Student: The target is a thioesterase domain-containing protein from Chloroflexota, possibly just one domain of it.

Target sequence: MDKWPADLDPKALAQWVERHFDGTLMGLLGMQVIEVSKERAVVELPFHTGITTPSGHVHAGAMVSLADTSATFAAMAVSEPAVPLEEMPVAVSISSQIVGNVQEGTLRSESTVTHPGRTLMAVTTRITADGGKLLALVNSSHYIRPHSGIKEPT

Starting nanobody, numbered sequentially like the target: QVQLVESGGGSVQAGGSLRLSCAASGSFSSLYDMGWFRQAPGKEREGVAALRLRSELEYYANSVKGRFTVSLDNAKNTVYLQMNSLKPEDTALYYCAARPGGPKPLLDPENYDYWGQGTQVTVSA

Tutor: All structures and binding effects here are computed predictions, not experimental findings.

Student: The first step is Ser55Ile+Tyr59Ser, in the binder's CDR2. Ser55 makes a backbone hydrogen bond with target Gln15, and Tyr59 hydrogen-bonds to target Glu18. What is your verdict?

Tutor: Strongly unfavourable; predicted binding drops, and the starting design remains the incumbent. No reliable pose emerges. Branched isoleucine may crowd a spot suited to serine, though the two effects cannot be separated.

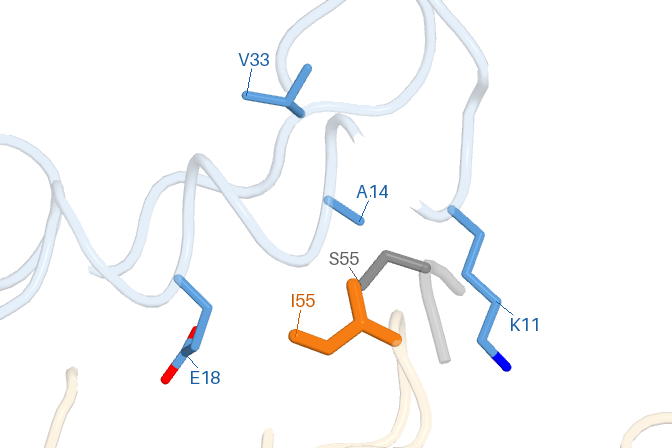
Ser55Ile near target Lys11, Ala14, Glu18 and Val33, with the old side chain gray, the new one orange and target residues blue. These views use one predicted model apiece and draw its polar contacts as dashes; only those that persist from model to model count as bonds in the text.

Student: Ser29 in CDR1 has no consistent contact with the target. Does binding get worse or better with Ser29Arg?

Tutor: Better, the predictions say, so this becomes the incumbent. Arginine makes no lasting contact either, which leaves the gain unexplained.

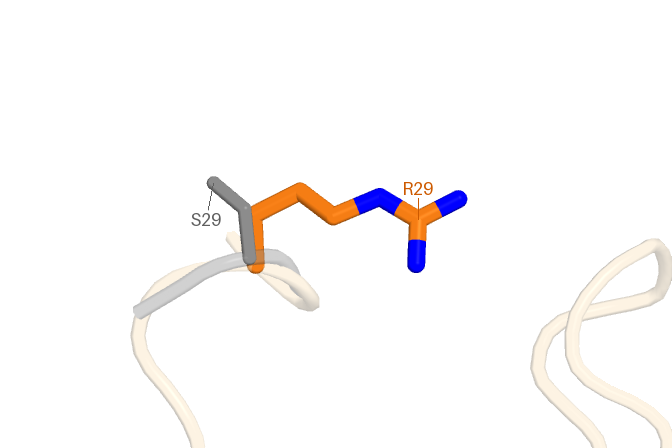
Ser29Arg, with no target residue close enough to draw.

Student: Asp33 in CDR1 hydrogen-bonds to target Gln32, and Pro103 in CDR3 rests against target Leu28. Does Asp33Ala+Pro103Gly sacrifice binding strength?

Tutor: No, predicted strength improves, and both are kept. Ala33 has no stable contact, while Gly103 hydrogen-bonds to target Gly27, backbone to backbone. The pose shifts: binder Arg29 now meets target Gly105, makes a backbone hydrogen bond with Thr106 and forms a salt bridge with Asp130. Binder Tyr32 loses its contacts with target Glu44, Pro46 and Thr106. Glycine's flexibility and backbone NH, which proline lacks, may help, but neither substitution is tested alone.

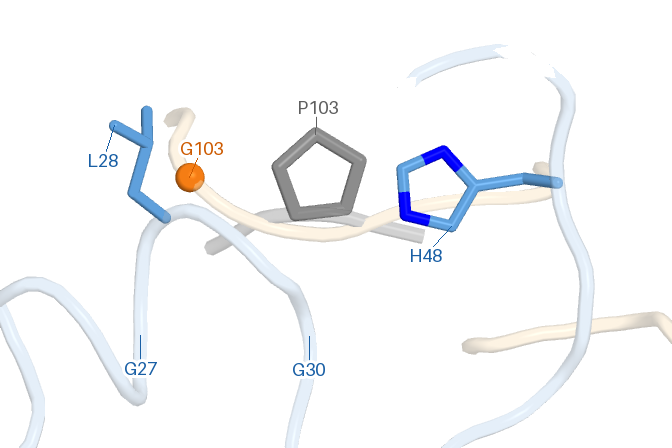
Pro103Gly beside target Gly27, Leu28, Gly30 and His48.

Student: Ser30 in CDR1 hydrogen-bonds to the backbone of target Gly105, and Leu57 in CDR2 lies against the target's helical Gln15, Glu18 and Arg19. How do you judge Ser30Tyr+Leu57Lys?

Tutor: Very unfavourable; expected binding falls, and the incumbent stays. The complex has no dependable arrangement. Tyrosine may be too large for serine's place, and lysine would bring positive charge near target Arg19.

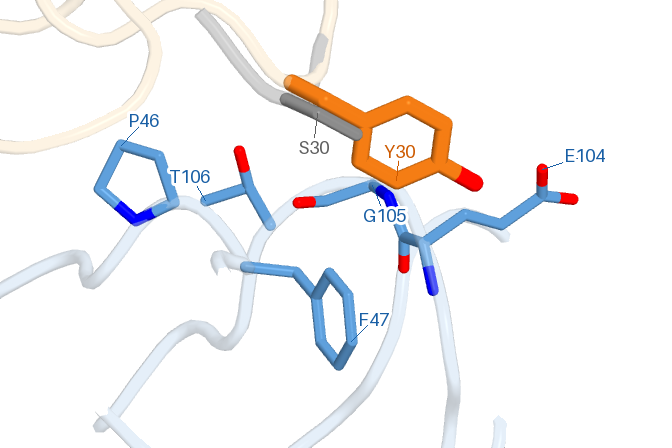
Ser30Tyr overlaid on the incumbent's pose, near target Pro46, Phe47, Glu104 and Gly105.

Student: Gly101 in CDR3 only grazes target His48. Is binding worse or better with Gly101Tyr?

Tutor: Much worse in the prediction, so glycine stays. Tyrosine does settle against His48, and binder Arg29 adds packing with target Asp130, so the contacts do not explain the loss. Perhaps the loop needs a backbone shape that glycine adopts more easily.

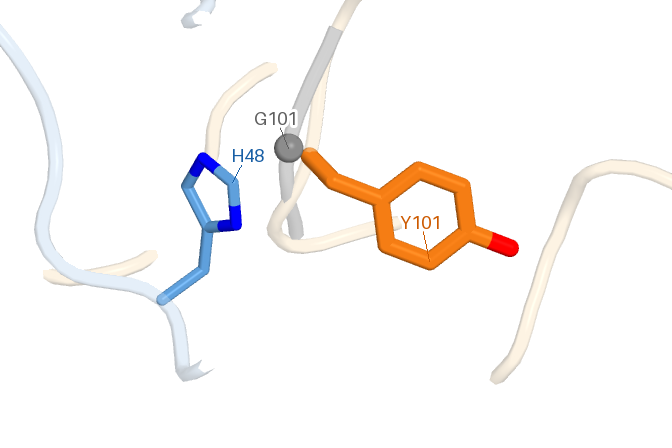
Gly101Tyr beside target His48.

Student: Tyr59 now just brushes target Asp22, as Pro100 in CDR3 does target His48. Does Tyr59Gly+Pro100Val cost any strength?

Tutor: No, modelled strength rises, giving a new incumbent. Gly59 makes no regular contact, and Val100 sits against His48. Binder Arg52 gains packing with target Gln32 but loses a salt bridge to Asp22, while binder Arg54 gains packing with target Thr106. Valine's compact nonpolar surface may suit the histidine ring, though the credit belongs to the pair.

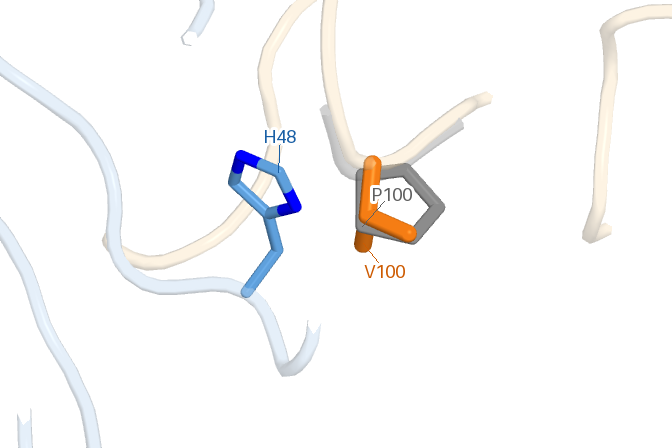
Pro100Val beside target His48.

Student: Leu53 in CDR2 skims target Gln32. Ser55 now makes backbone hydrogen bonds with target Gln15 and Gln32, plus further hydrogen bonds to Glu18 and Gln32. What is the verdict on Leu53Met+Ser55Tyr?

Tutor: Unfavourable; computed binding goes far down, and neither is kept. The binder's placement becomes uncertain. Serine fits between the target's helix and strand, where an aromatic ring probably cannot, although methionine may contribute too.

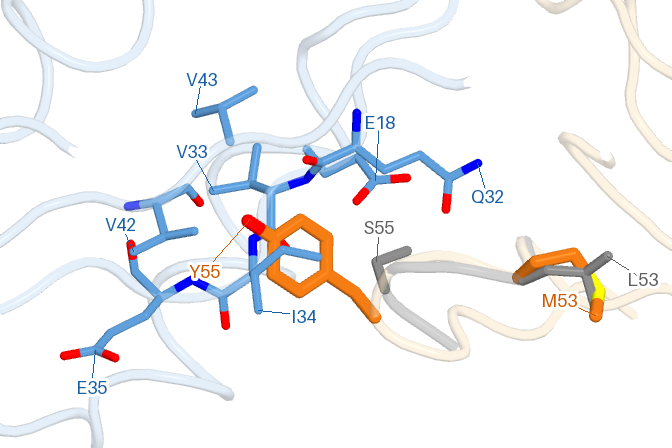
Leu53Met+Ser55Tyr overlaid on the incumbent's pose, near target Glu18, Gln32, Val33 and Ile34.

Student: Leu31 in CDR1 lightly touches target Pro46, and Leu53 lightly touches target Gln32. Which way does binding go with Leu31Trp+Leu53Ile?

Tutor: Sharply down, by prediction, so the incumbent holds. Trp31 finds no steady partner, and Ile53 remains marginal at Gln32. Binder Arg54 gains a salt bridge to target Glu44, but binder Arg29 loses its hold on target Gly105, Thr106 and Asp130. Bulky tryptophan may be displacing CDR1.

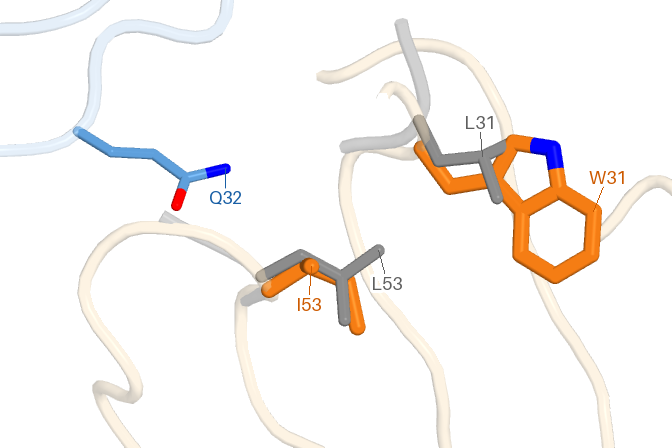
Leu31Trp+Leu53Ile with target Gln32.

Student: Ser30 bonds to the backbone of target Gly105, and Ser55 to target Gln15, Glu18 and Gln32. Does Ser30Phe+Ser55Ala give up strength?

Tutor: Yes, a great deal of predicted strength, and both serines stay. No trustworthy pose results. Both hydroxyls are gone, and since alanine is small, crowding at position 55 is an unlikely cause. Lost hydrogen bonds or phenylalanine's bulk could be responsible.

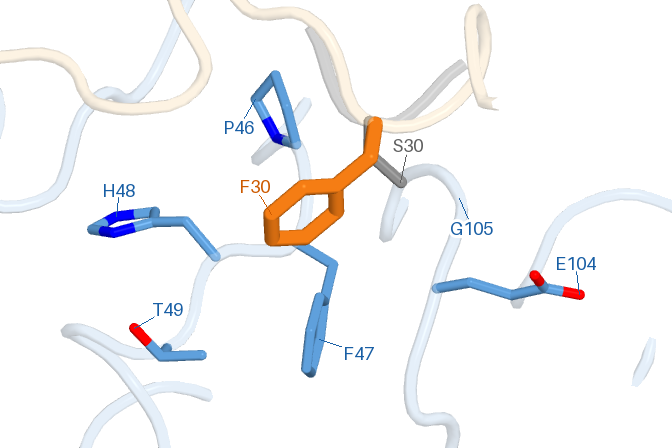
Ser30Phe overlaid on the incumbent's pose, near target Pro46, Phe47, His48 and Gly105.

Student: How would you rate Leu31Arg+Leu53His, replacing the leucines that graze target Pro46 and Gln32?

Tutor: Highly unfavourable; expected binding declines, and the pair is dropped. The binder has no well-defined position. With so little target contact, these leucines may instead support the binder's own loops, a job polar side chains could do poorly.

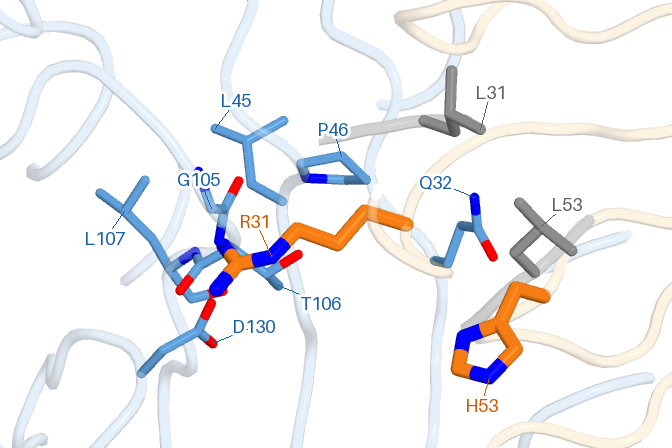
Leu31Arg+Leu53His overlaid on the incumbent's pose, near target Gln32, Pro46, Thr106 and Asp130.

Student: Gly103 shares a backbone hydrogen bond with target Gly27. Does Gly103Leu make binding worse or better?

Tutor: Far worse, according to the model, so glycine remains. Leucine keeps that bond and adds contact with target Leu28, so the contacts alone do not account for it. Proline also touched Leu28, and the design improved in the step that replaced it. I infer that backbone freedom matters more here than hydrophobic contact.

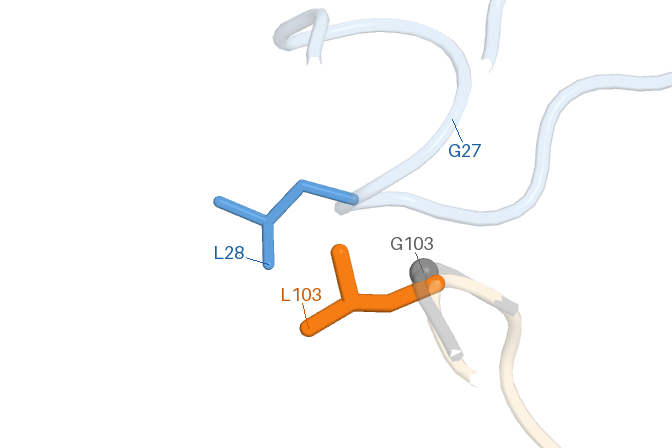
Gly103Leu beside target Gly27 and Leu28.

Student: Tyr32 lies against target Gly30 and Gln32, with a backbone hydrogen bond to the latter. Arg52 in CDR2 also contacts Gln32 and forms a salt bridge with target Glu18. Does Tyr32Leu+Arg52Phe sacrifice strength?

Tutor: Yes, predicted strength falls steeply, and the incumbent stands. Leu32 keeps the packing but loses the hydrogen bond. Phe52 touches Glu18 and Gln32 but cannot pair with a charge. Binder Arg54 also loses its backbone bond with target Gln32 and its packing with Glu44 and Thr106. Nonpolar contact seems a poor replacement for this polar network.

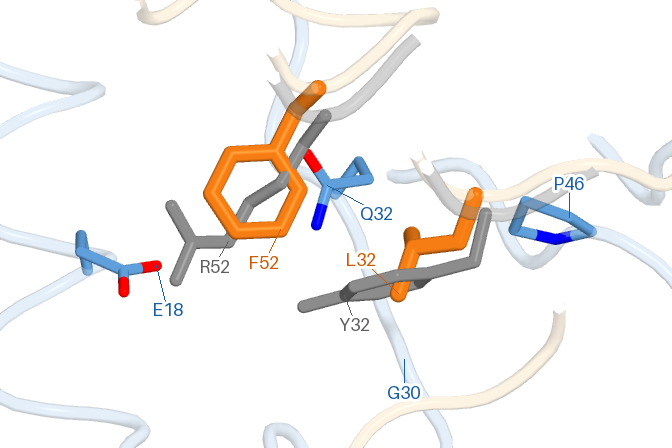
Tyr32Leu+Arg52Phe with target Glu18, Gly30, Gln32 and Pro46.

Student: Leu53 and Gly101 make only glancing contact, with target Gln32 and His48 respectively. What verdict does Leu53Ser+Gly101Arg get?

Tutor: Unfavourable; modelled binding is far lower, and neither is retained. The docking is unresolved. Like tyrosine, arginine may disturb a loop that needs glycine, and serine could remove support that leucine gives CDR2.

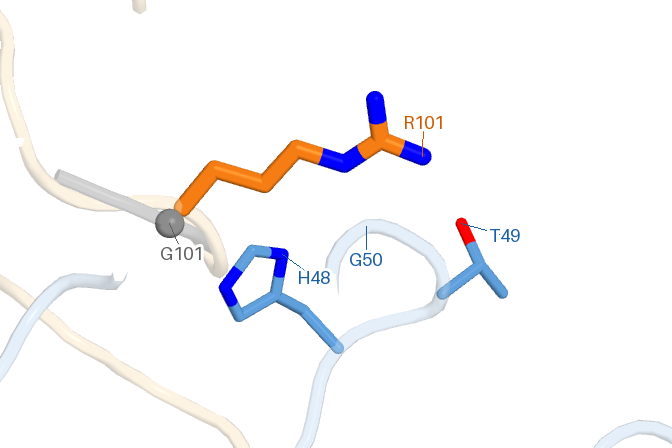
Gly101Arg overlaid on the incumbent's pose, near target His48, Thr49 and Gly50.

Student: Ser30 bonds to the backbone of target Gly105, while Gly102 in CDR3 skirts target Gly27, Leu28 and Gly30. Is Ser30Asp+Gly102Glu worse or better for binding?

Tutor: Much worse, the prediction suggests, so nothing changes. No convincing pose is found. Glutamate may lack room so near the target's backbone, and aspartate cannot donate a hydrogen bond as serine's hydroxyl can.

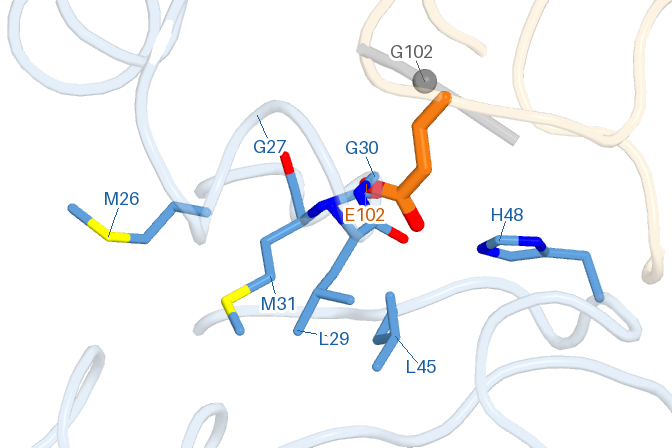
Gly102Glu overlaid on the incumbent's pose, near target Gly27, Leu29, Gly30 and His48.

Student: Tyr32 contacts target Gly30 and Gln32, and Val100 rests on target His48. Is strength lost with Tyr32Phe+Val100Gln?

Tutor: No, predicted strength is roughly preserved, though without a gain the incumbent stays. Phe32 retains the packing and the backbone hydrogen bond to Gln32, suggesting that tyrosine's hydroxyl is dispensable. Gln100 trades His48 packing for a hydrogen bond to the backbone of target Phe47, and binder Arg54 gains a salt bridge with target Glu44. These changes may offset one another.

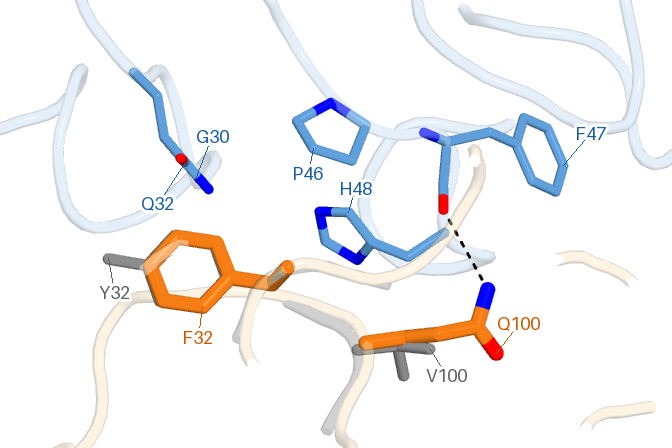
Tyr32Phe+Val100Gln with target Gly30, Gln32, Phe47 and His48.

Student: What do you make of Ser30Met+Gly102Asp, replacing the serine bonded to target Gly105 and the glycine bordering target Gly27, Leu28 and Gly30?

Tutor: It is very unfavourable; computed binding goes down, and both are discarded. The pose cannot be assigned reliably. Methionine lacks the hydroxyl, and aspartate may fit no better than glutamate, but either could be the cause.

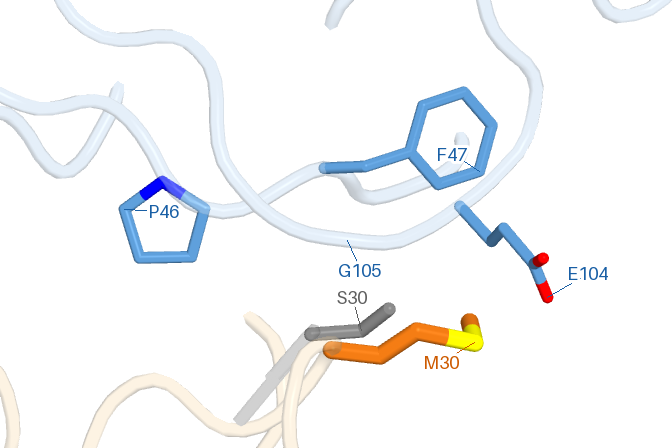
Ser30Met overlaid on the incumbent's pose, near target Pro46, Phe47, Glu104 and Gly105.

Student: Leu57 covers target Gln15, Glu18 and Arg19, and Gly103 bonds to the backbone of target Gly27. Does binding worsen or improve with Leu57Asn+Gly103Thr?

Tutor: It is predicted to worsen greatly, so the incumbent is unchanged. No clear binding arrangement appears. Asparagine offers less nonpolar surface to the aliphatic parts of those helical side chains, and threonine, like leucine, may restrict the loop at 103.

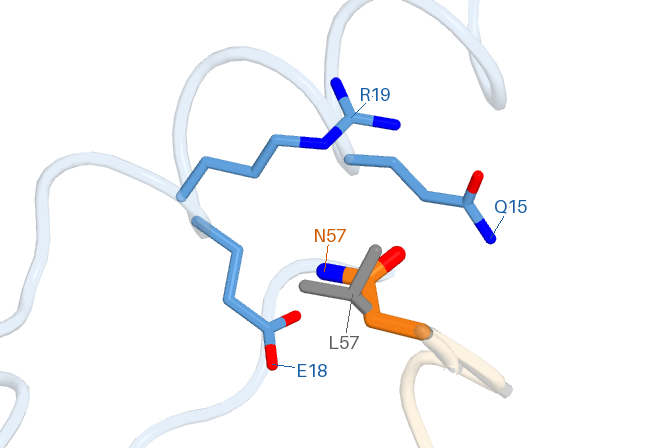
Leu57Asn overlaid on the incumbent's pose, near target Gln15, Glu18 and Arg19.

Student: Which design is best overall?

Tutor: The one carrying Ser29Arg+Asp33Ala+Tyr59Gly+Pro100Val+Pro103Gly. It is predicted to bind far better than the start, with a confidently modelled interface.

Its sequence: QVQLVESGGGSVQAGGSLRLSCAASGSFRSLYAMGWFRQAPGKEREGVAALRLRSELEGYANSVKGRFTVSLDNAKNTVYLQMNSLKPEDTALYYCAARVGGGKPLLDPENYDYWGQGTQVTVSA

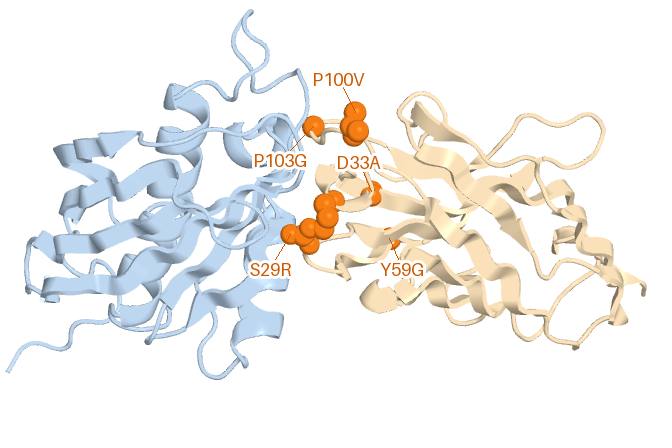
The whole final complex, with the target pale blue, the binder pale orange and side chains that differ from the start as orange spheres.

Student: What does this target want from a binder?

Tutor: In CDR1, the predictions favor Arg29 reaching target Asp130, a small hydrogen-bonding Ser30 at target Gly105, and an aromatic ring at 32 against target Gly30 and Gln32.

In CDR2, they favor Arg52 and Glu56 pairing with target Glu18 and Lys11 respectively, and Arg54 lying across the target's Gln32, Glu44, Pro46 and Thr106. Small, polar Ser55 links the target's helix and strand, and nonpolar Leu57 covers that helix.

In CDR3, they favor glycines at 101 to 103, with the last bonded to target Gly27. Position 100 appears to accept valine against target His48 or glutamine bonded to target Phe47.

They disfavor enlarging those glycines, even when that adds contact. They also argue against replacing the serines at 30 and 55, the leucines at 31, 53 and 57, or the charge at 52, though that evidence comes from paired substitutions and is less certain for any one position.